# A minibinder against a GreA/GreB family elongation factor

The target is a GreA/GreB family elongation factor from a Flavobacteriales bacterium, and the sequence used may be just one domain of it. The site combines strands, short helices and loops, with hydrophobic side chains bordered by charged ones.

Target sequence: METKTKNIIVTENDHKVFKKLIETSYTVDPVEKKSHGKLYEELKTATIVSEKEFPLKVVRLNSLVTIQTTFGRKDNIQLVLPHEGDLSKRKLSIMSPMGSALLGYAEGDKVTWNLPKGEEKIIIEKVINEINAV

Starting design, a helical minibinder of 72 residues: MSREEKIEELADLLVEVAKRNGGREEPVRRVLSEIPPNNKSYLEEIAFLLSDELDADPEIKKKVLEIIQKLQ

Folding the sequences together gives this model.
């Protein structure tokens, strides 16, 4: 069940990585600035969990995500670090307006995608995470 | 070629691929009508959302990817 009062969920390491990326990023794009600001505020109230406790259906770095948008349903979107972005391989930067909107939310959640003159809702339909137990 | 001209060409290609492949043309037209010519990030996200439509049109996909590369 989607709820707007739910804090995003991240691991401690991911929290540090995302905070650092926002603090060191520079963009002149006002929508990117707004999206980064939103994620920065969400990080302040994030629920921080261990790797073992991280829910398998929550979006994080390297998640494969299926979403529903007004443009249609899209699958096989991988969330990646900014320098790993690659449209031809469906790798979406977590620092993009859409990528930053998805981070820390779960299957079934509705998130806000910022646009120049408004907002759109994205429904997270499926999240696939690998188990990183090494 | 100017950055503005590249963005306009990219927008035209995205509208065409949506139209030709049953995509939802209205969201693309709405975003394009509101974008200053220099807002690459939206065009990239629209192209990302039209990836199935782009896969159906290899010629348009190639042009889209080339333009995005040159905007860097």
């Amino acid at each position: 069940m989607e709820t707007k009062t739910k804090n995003i969920i991240v691991t401690e390491n991911d929290h540090k990585v995302f905070k650092k990326l926002i603090e060191t990023s520079y963009t002149v794009d006002p929508v990117e600035k707004k999206s980064h600001g939103k994620l920065y505020e969400e990080l302040k109230t994030a629920t921080i969990v261990s790797e073992k406790e991280f829910p398998l259906k929550v979006v994080r770095l390297n998640s494969l995500v299926t979403i529903q948008t007004t443009f249609g349903r899209k699958d096989n979107i991988q969330l990646v670090l900014p320098h790993e972005g690659d449209l031809s391989k469906r790798k979406l930067s977590i620092m993009s307006p859409m990528g930053s909107a998805l981070l820390g939310y779960a299957e079934g959640d509705k998130v806000t995608w910022n646009l120049p003159k408004g907002e759109e809702k994205i429904i997270i339909e499926k999240v696939i995470n690998e188990i990183n137990a090494v | 070629m100017s950055r503005e001209e590249k963005i306009e060409e990219l927008a035209d290609l995205l509208v065409e691929v949506a139209k030709r492949n049953g995509g939802r043309e209205e969201p693309v037209r709405r975003v394009l009508s509101e974008i200053p010519p220099n807002n690459k990030s939206y065009l990239e996200e629209i192209a990302f959302l039209l990836s199935d439509e782009l896969d159906a049109d290899p010629e348009i996909k190639k042009k889209v990817l080339e333009i995005i590369q040159k905007l860097q």

All structures here are computed, and every effect on binding reflects how a predictive model rates the interface, not a measurement. Each candidate is built on the running best and compared with it. Substitutions are always in the binder, and the target's residues are labelled as such.

## The loop before helix 2 and the face of helix 3

The first candidate, Arg24Lys with Ile68Phe, is predicted to be neutral. In the binder's loop, Lys24 still rests against target Phe71 but lacks the arginine's hydrogen bond to the backbone of target Thr70. Position 68 in helix 4 only grazes target Leu87 as isoleucine and has no stable partner as phenylalanine. Some contacts with target Arg90 and Leu87 also lapse, at no evident cost. The starting design remains the running best.

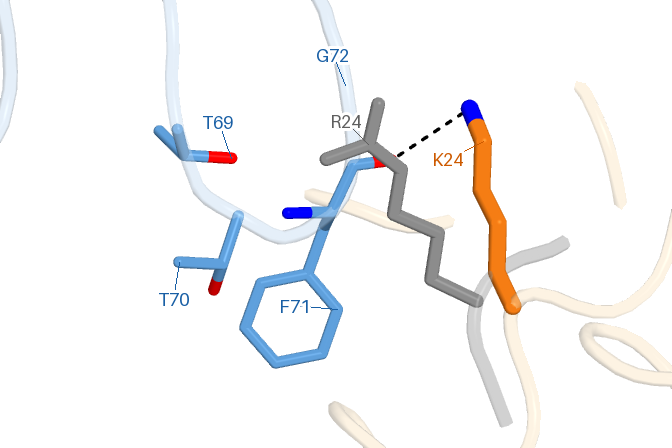
Arg24Lys beside target Thr70 and Phe71, with the old side chain in gray, the new one in orange and target residues in blue. Throughout, dashed lines are the polar contacts of just the one model drawn; the text counts only contacts that most of the models share.

Glu44Leu with Glu45Arg, both in helix 3, comes out behind in the prediction. Binder Glu44 hardly reaches the target, but Glu45 hydrogen-bonds to target Ser96, Trp113 and the backbone of Met98. The candidate has no reliable placement on the target. A likely cause is that arginine cannot accept hydrogen bonds as a carboxylate does, although the two substitutions are not separated.

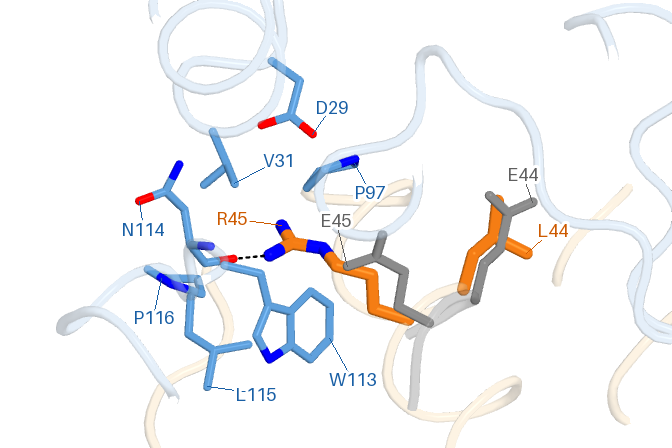
Glu45Arg and Glu44Leu, shown with target Val31, Pro97, Trp113 and Leu115.

With Arg24Asn and Phe48Gln, computed binding stays about level, and neither is kept. Binder Asn24 loses touch with target Thr70 and Phe71. In helix 3, Phe48 lies against target Ile77, Leu87, Arg90, Lys91 and Leu92. Glutamine covers less of that surface but hydrogen-bonds to the backbone of target Lys91, which may compensate.

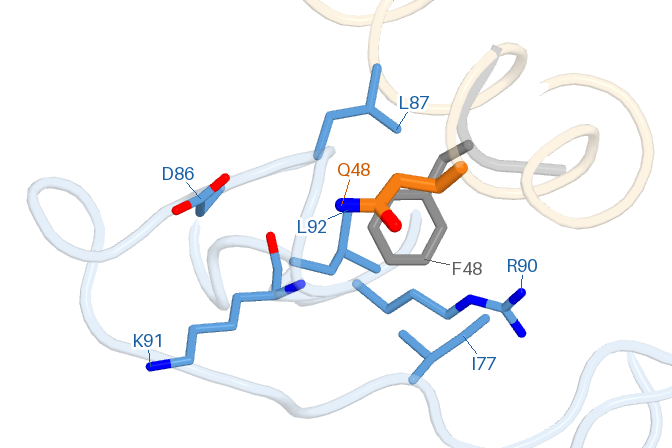
Phe48Gln among target Ile77, Leu87, Arg90, Lys91 and Leu92.

Pro27Ala with Phe48Pro is predicted to be deleterious. Binder Pro27, in helix 2, originally touches target Phe71, but the new complex is too uncertain for its contacts to be read. Proline at 48 removes the aromatic ring and a backbone hydrogen-bond donor, so distortion of helix 3 is a plausible explanation.

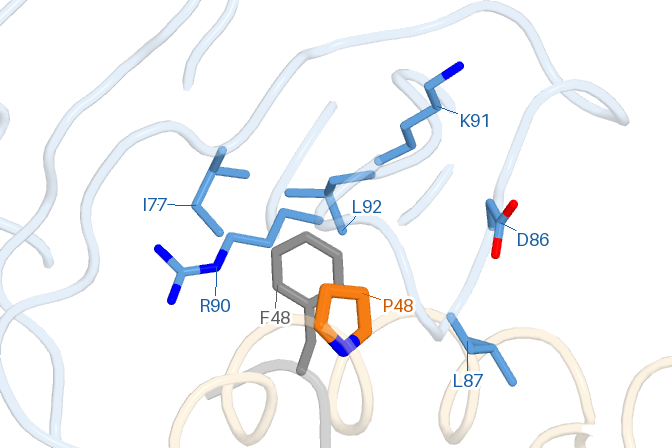
Phe48Pro with target Ile77, Leu87, Arg90 and Leu92.

Predicted affinity decreases with Glu45Lys and Ile46Arg, and no dependable pose emerges. The pair replaces the binder's hydrogen-bonding carboxylate along with an isoleucine that sits against target Phe71 and Trp113. Long, positively charged side chains probably suit neither role, and either could be responsible.

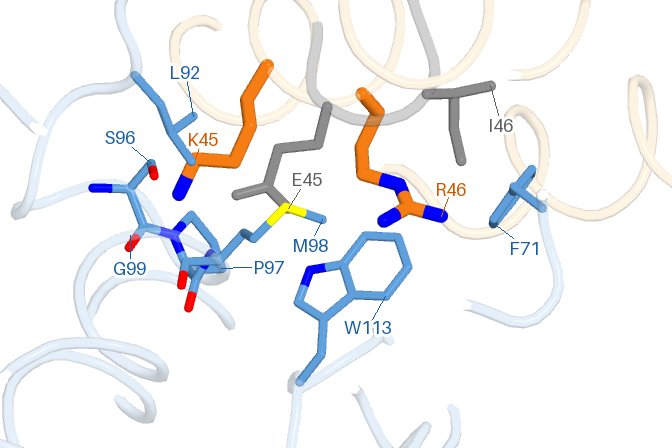
Glu45Lys and Ile46Arg laid onto the earlier design's pose, near target Phe71, Ser96, Met98 and Trp113.

Leu49Phe alone leaves predicted affinity essentially unchanged and is not adopted. Binder Leu49 nestles among target Thr69, Phe71, Met98 and Trp113. The ring adds packing with target Ile67 and Lys74 but leaves Trp113, while binder Arg30 loses its salt bridge to target Glu120. This hydrophobic patch appears to accommodate either side chain.

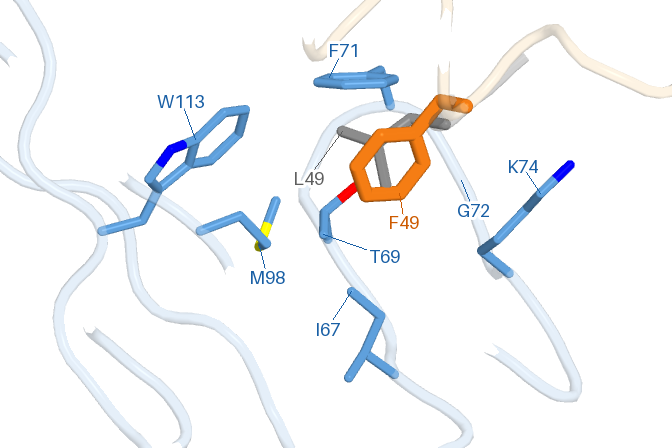
Leu49Phe amid target Ile67, Phe71, Lys74, Met98 and Trp113.

Phe48Asp together with Asp52Gln is expected to reduce affinity. The running best engages target Arg90 through the ring of binder Phe48 and a salt bridge from Asp52, whereas the candidate cannot be placed with confidence. A short, charged side chain near target Ile77 and Leu87 may be costly, as may the loss of charge at binder position 52.

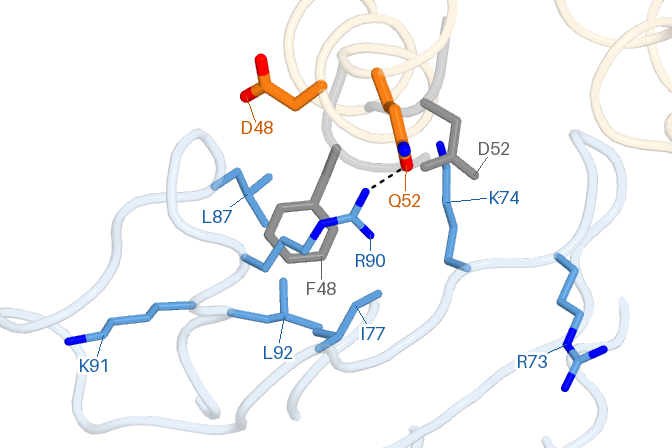
Phe48Asp and Asp52Gln with target Lys74, Ile77, Leu87 and Arg90.

The prediction for Arg24Lys with Leu50Phe is neutral, so the starting design stays. This time binder Lys24 makes no lasting contact, and position 50 in helix 3 merely brushes target Lys74 with either side chain. The hydrogen bond from binder Arg24 to target Thr70 looks dispensable.

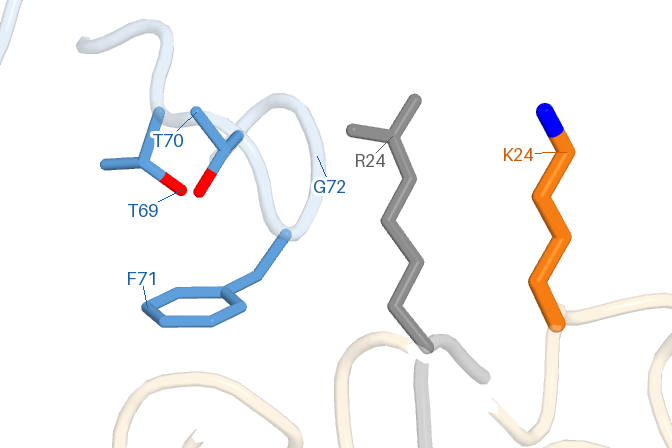
Arg24Lys beside the target loop from Thr69 to Gly72.

Tyr42Leu with Phe48Tyr comes out even in the prediction and is not carried forward. In helix 3, Leu42 adds packing against target Pro97 and Trp113 but gives up a hydrogen bond to the backbone of target Asn114. Binder Tyr48 retains the ring's contacts and hydrogen-bonds to the backbone of target Arg90 and Lys91, while binder Glu53 loses its salt bridge to target Lys74. Gains and losses may cancel.

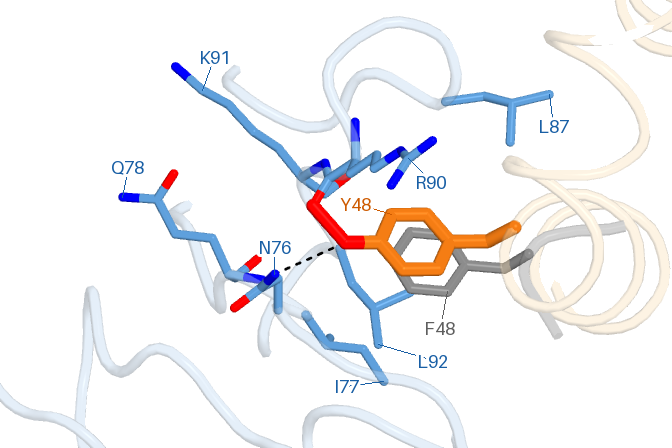
Phe48Tyr surrounded by target Ile77, Leu87, Arg90, Lys91 and Leu92.

## The helices around target Phe71 and Leu87

With Val28Ala and Lys61Met, computed binding goes up sharply, and this candidate becomes the running best. In helix 2, Ala28 still touches target Phe71, which now also packs with binder Ala18 and hydrogen-bonds through its backbone to binder Asn21. The smaller side chain may let this target loop settle closer to helix 1. Position 61 in helix 4 has no stable target contact before or after, but an indirect contribution cannot be excluded.

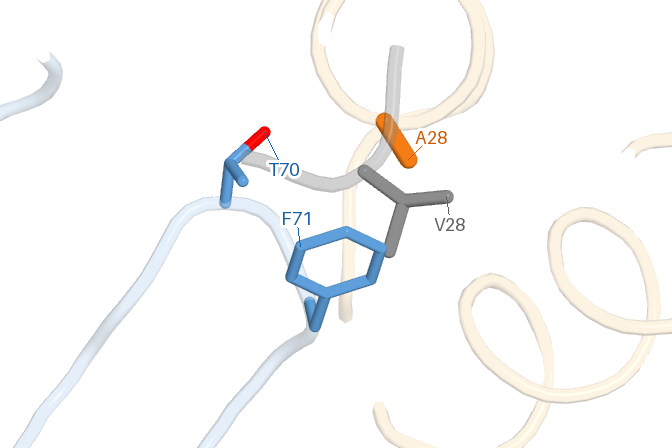
Val28Ala by target Thr70 and Phe71, with the old binder laid onto the new pose.

Asn21Ile with Arg30Tyr is predicted to be strongly deleterious. Binder Ile21 cannot make the asparagine's hydrogen bond to the backbone of target Phe71, and Tyr30 exchanges a salt bridge with target Glu120 for packing on that same phenylalanine. The pose shifts, and binder Ala18 and Arg24 lose contacts with the target loop. The added hydrophobic surface apparently fails to replace the polar links.

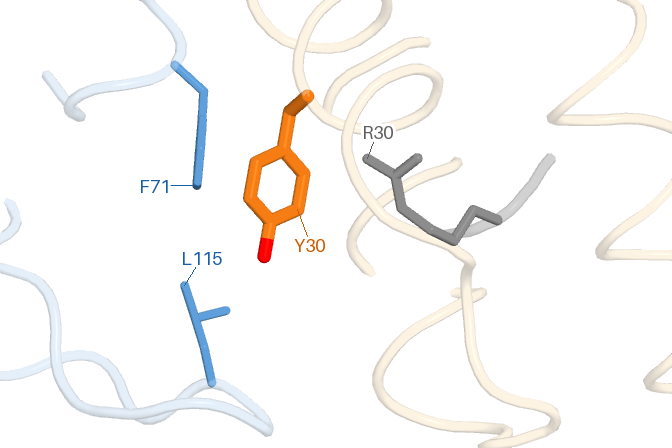
Arg30Tyr near target Phe71 and Leu115, with the old binder laid onto the new pose.

Glu45Lys with Phe48Leu falls far behind in the prediction and yields no trustworthy pose. The binder loses both the carboxylate that bonds to target Ser96, Met98 and Trp113 and the ring that covers target Leu87 and Arg90. Every candidate with a positive charge at 45 has fared poorly, which implicates that charge, though always alongside another substitution.

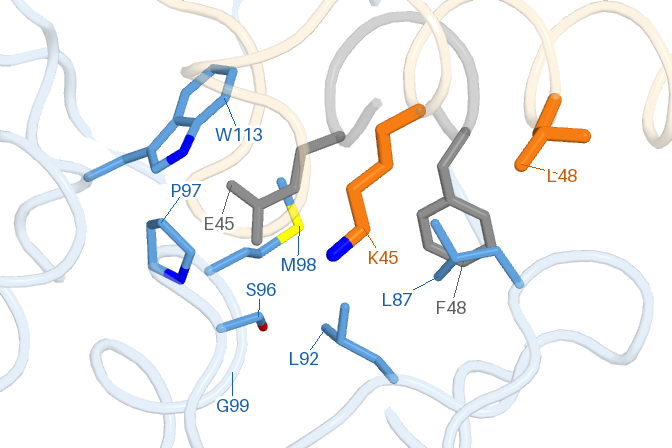
Glu45Lys and Phe48Leu laid onto the earlier design's pose, with target Leu87, Ser96, Met98 and Trp113.

Pro27Tyr is expected to reduce affinity. The binder's proline rests on target Thr70 in the running best, whereas tyrosine lies against target Phe71. The binder shifts and makes new contacts through Arg30, Ser33 and Glu34, but loses those from Ala18, Asn21 and Arg24 to the target loop. The bulky ring may displace that loop from helix 1.

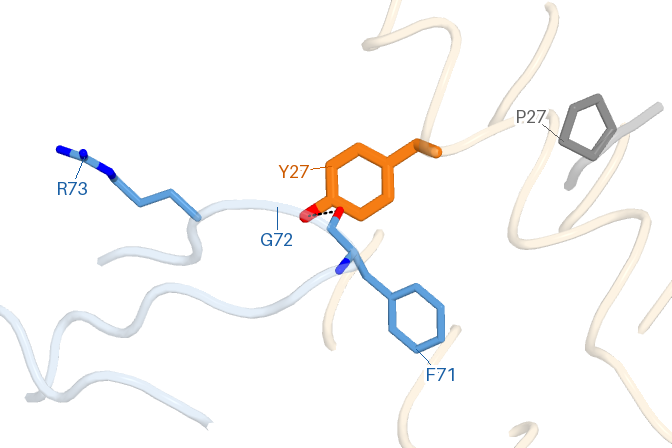
Pro27Tyr near target Phe71, Gly72 and Arg73, with the old binder laid onto the new pose.

Phe48Tyr, now on its own, is predicted to be beneficial and joins the running best. Binder Tyr48 keeps packing on target Leu87 and Arg90 and hydrogen-bonds to the backbone of target Asp86, Leu87 and Lys91. A ring with a polar tip seems well suited to a loop with exposed backbone. The pose also shifts, so that target Phe71 meets binder Glu26 and Pro27 in place of Ala18 and Asn21. The earlier neutral result involved Tyr42Leu and a different parent design, either of which could explain the difference.

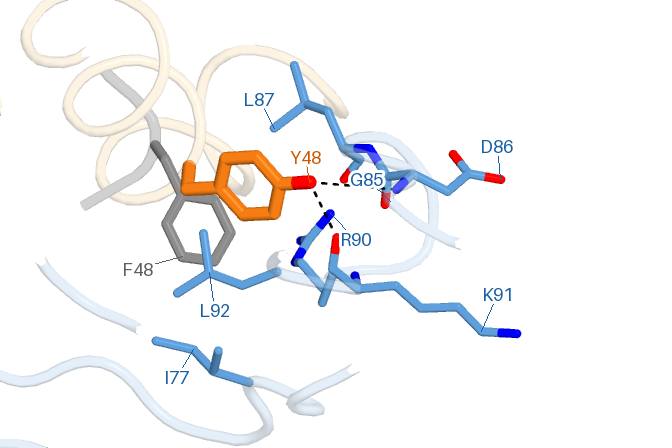
Phe48Tyr beside target Asp86, Leu87, Arg90, Lys91 and Leu92.

## Helix 3 and the loop leading into it

Predicted affinity decreases steeply with Glu34Gln and Ser51Ile. Binder position 34, in a loop, only skims the target in either form. In helix 3, Ser51 hydrogen-bonds to target Lys74 and Arg90, while isoleucine can only pack against them and target Leu87. The missing hydroxyl is a reasonable suspect, but binder Pro37 and Asn39 also lose contacts with target Pro116 and Asp29, respectively.

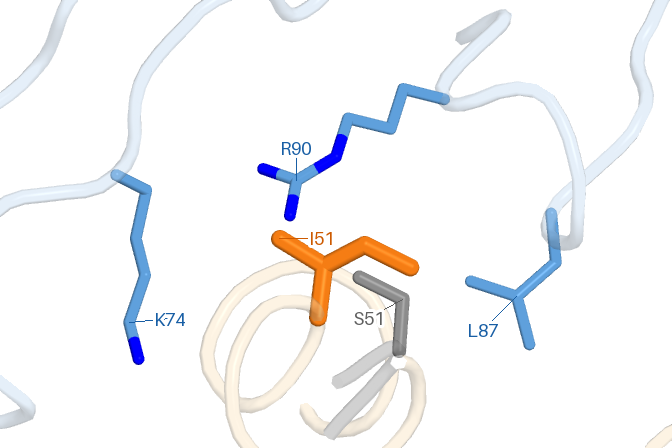
Ser51Ile with target Lys74, Leu87 and Arg90.

For Pro37Ala with Leu65Phe, computed binding goes down by a wide margin. In the binder's loop, Pro37 lies against target Pro116, whereas alanine meets target Lys117. In helix 4, Leu65 touches target Leu87, and phenylanaline fails to hold that contact. The pose shifts, and contacts with target Thr70 and Phe71 are lost. A looser loop, an oversized ring or both could be at fault.

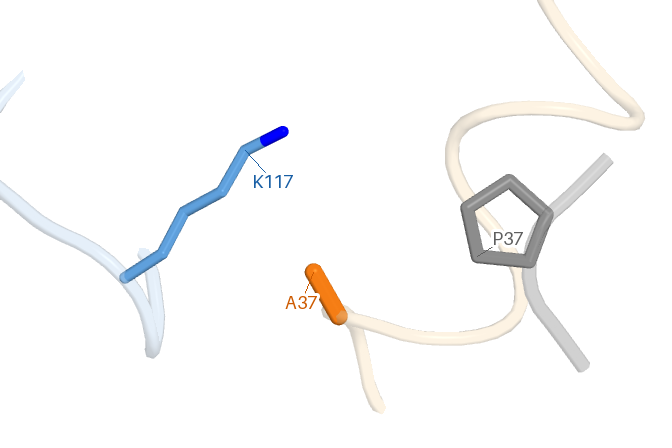
Pro37Ala near target Lys117, with the old binder laid onto the new pose.

Glu45Asp with Asp55Glu comes out ahead in the prediction, and both are carried forward. Binder Asp45 preserves the hydrogen bonds to target Trp113 and the backbone of Met98 and adds packing against that tryptophan, while Glu55 maintains the salt bridge to target Arg90. Binder Val31 gains contact with target Phe71, and Tyr48 loses its bond to target Asp86. With the charges conserved, the gain may come from a better-fitting side-chain length at either position.

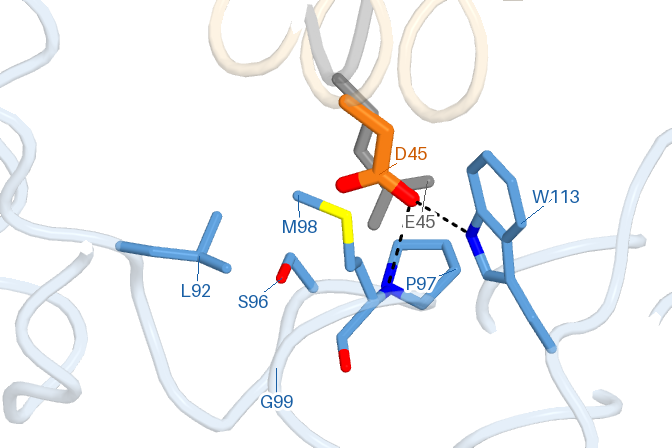
Glu45Asp next to target Ser96, Pro97, Met98 and Trp113.

Asn39Ser is predicted to be deleterious, leaving the running best as it is. In the binder's loop, serine still hydrogen-bonds to target Asp29 but lacks the asparagine's packing on target Pro116, and binder Val31 parts from target Phe71. Asparagine thus seems to contribute shape as well as a hydrogen bond.

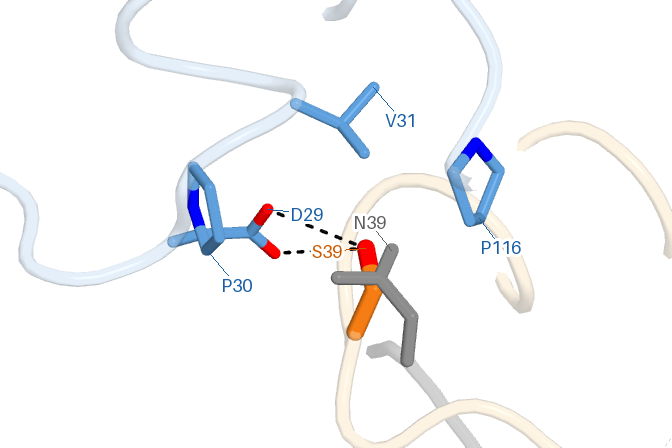
Asn39Ser with target Asp29, Pro30, Val31 and Pro116.

## The whole interface

The best design overall carries Val28Ala, Glu45Asp, Phe48Tyr, Asp55Glu and Lys61Met. It comes out far ahead of the starting design in the prediction, and its interface is modelled with confidence.

Final sequence: MSREEKIEELADLLVEVAKRNGGREEPARRVLSEIPPNNKSYLEDIAYLLSDELEADPEIMKKVLEIIQKLQ

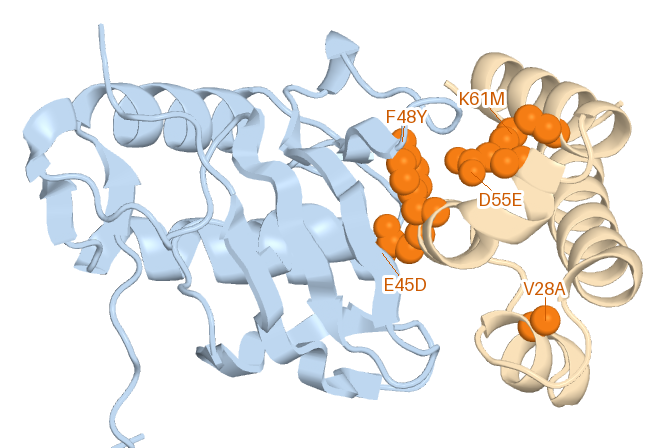
The final complex, with the target in pale blue, the binder in pale orange and side chains that differ from the start as orange spheres.

The predictions favor a binder anchored by helix 3. Position 45 suits a carboxylate that bonds to target Trp113 and the Met98 backbone, with aspartate doing best in combination with Glu55. Position 48 suits tyrosine, which both packs and hydrogen-bonds around target Leu87 and Lys91. Hydrophobic side chains at 42, 46 and 49 cover the patch around target Phe71, with leucine or phenylalanine acceptable at 49. A small hydroxyl at 51 and acids at 52 and 55 complement target Lys74 and Arg90.

Around this core, the predictions favor Ala28 paired with Met61, and a helix 2 that meets target Phe71 through Pro27, Arg30 and Val31. They also favor keeping binder Pro37 and Asn39 against target Pro116, and Leu65 against target Leu87. Binder position 24 appears tolerant, at least in the starting design.

The clearest substitutions to avoid are Pro27Tyr and Asn39Ser, each of which lowers predicted affinity by itself. Evidence from pairs also argues against a positive charge at 45, proline or aspartate at 48, and trading the polar contacts at 21, 30 or 51 for hydrophobic bulk.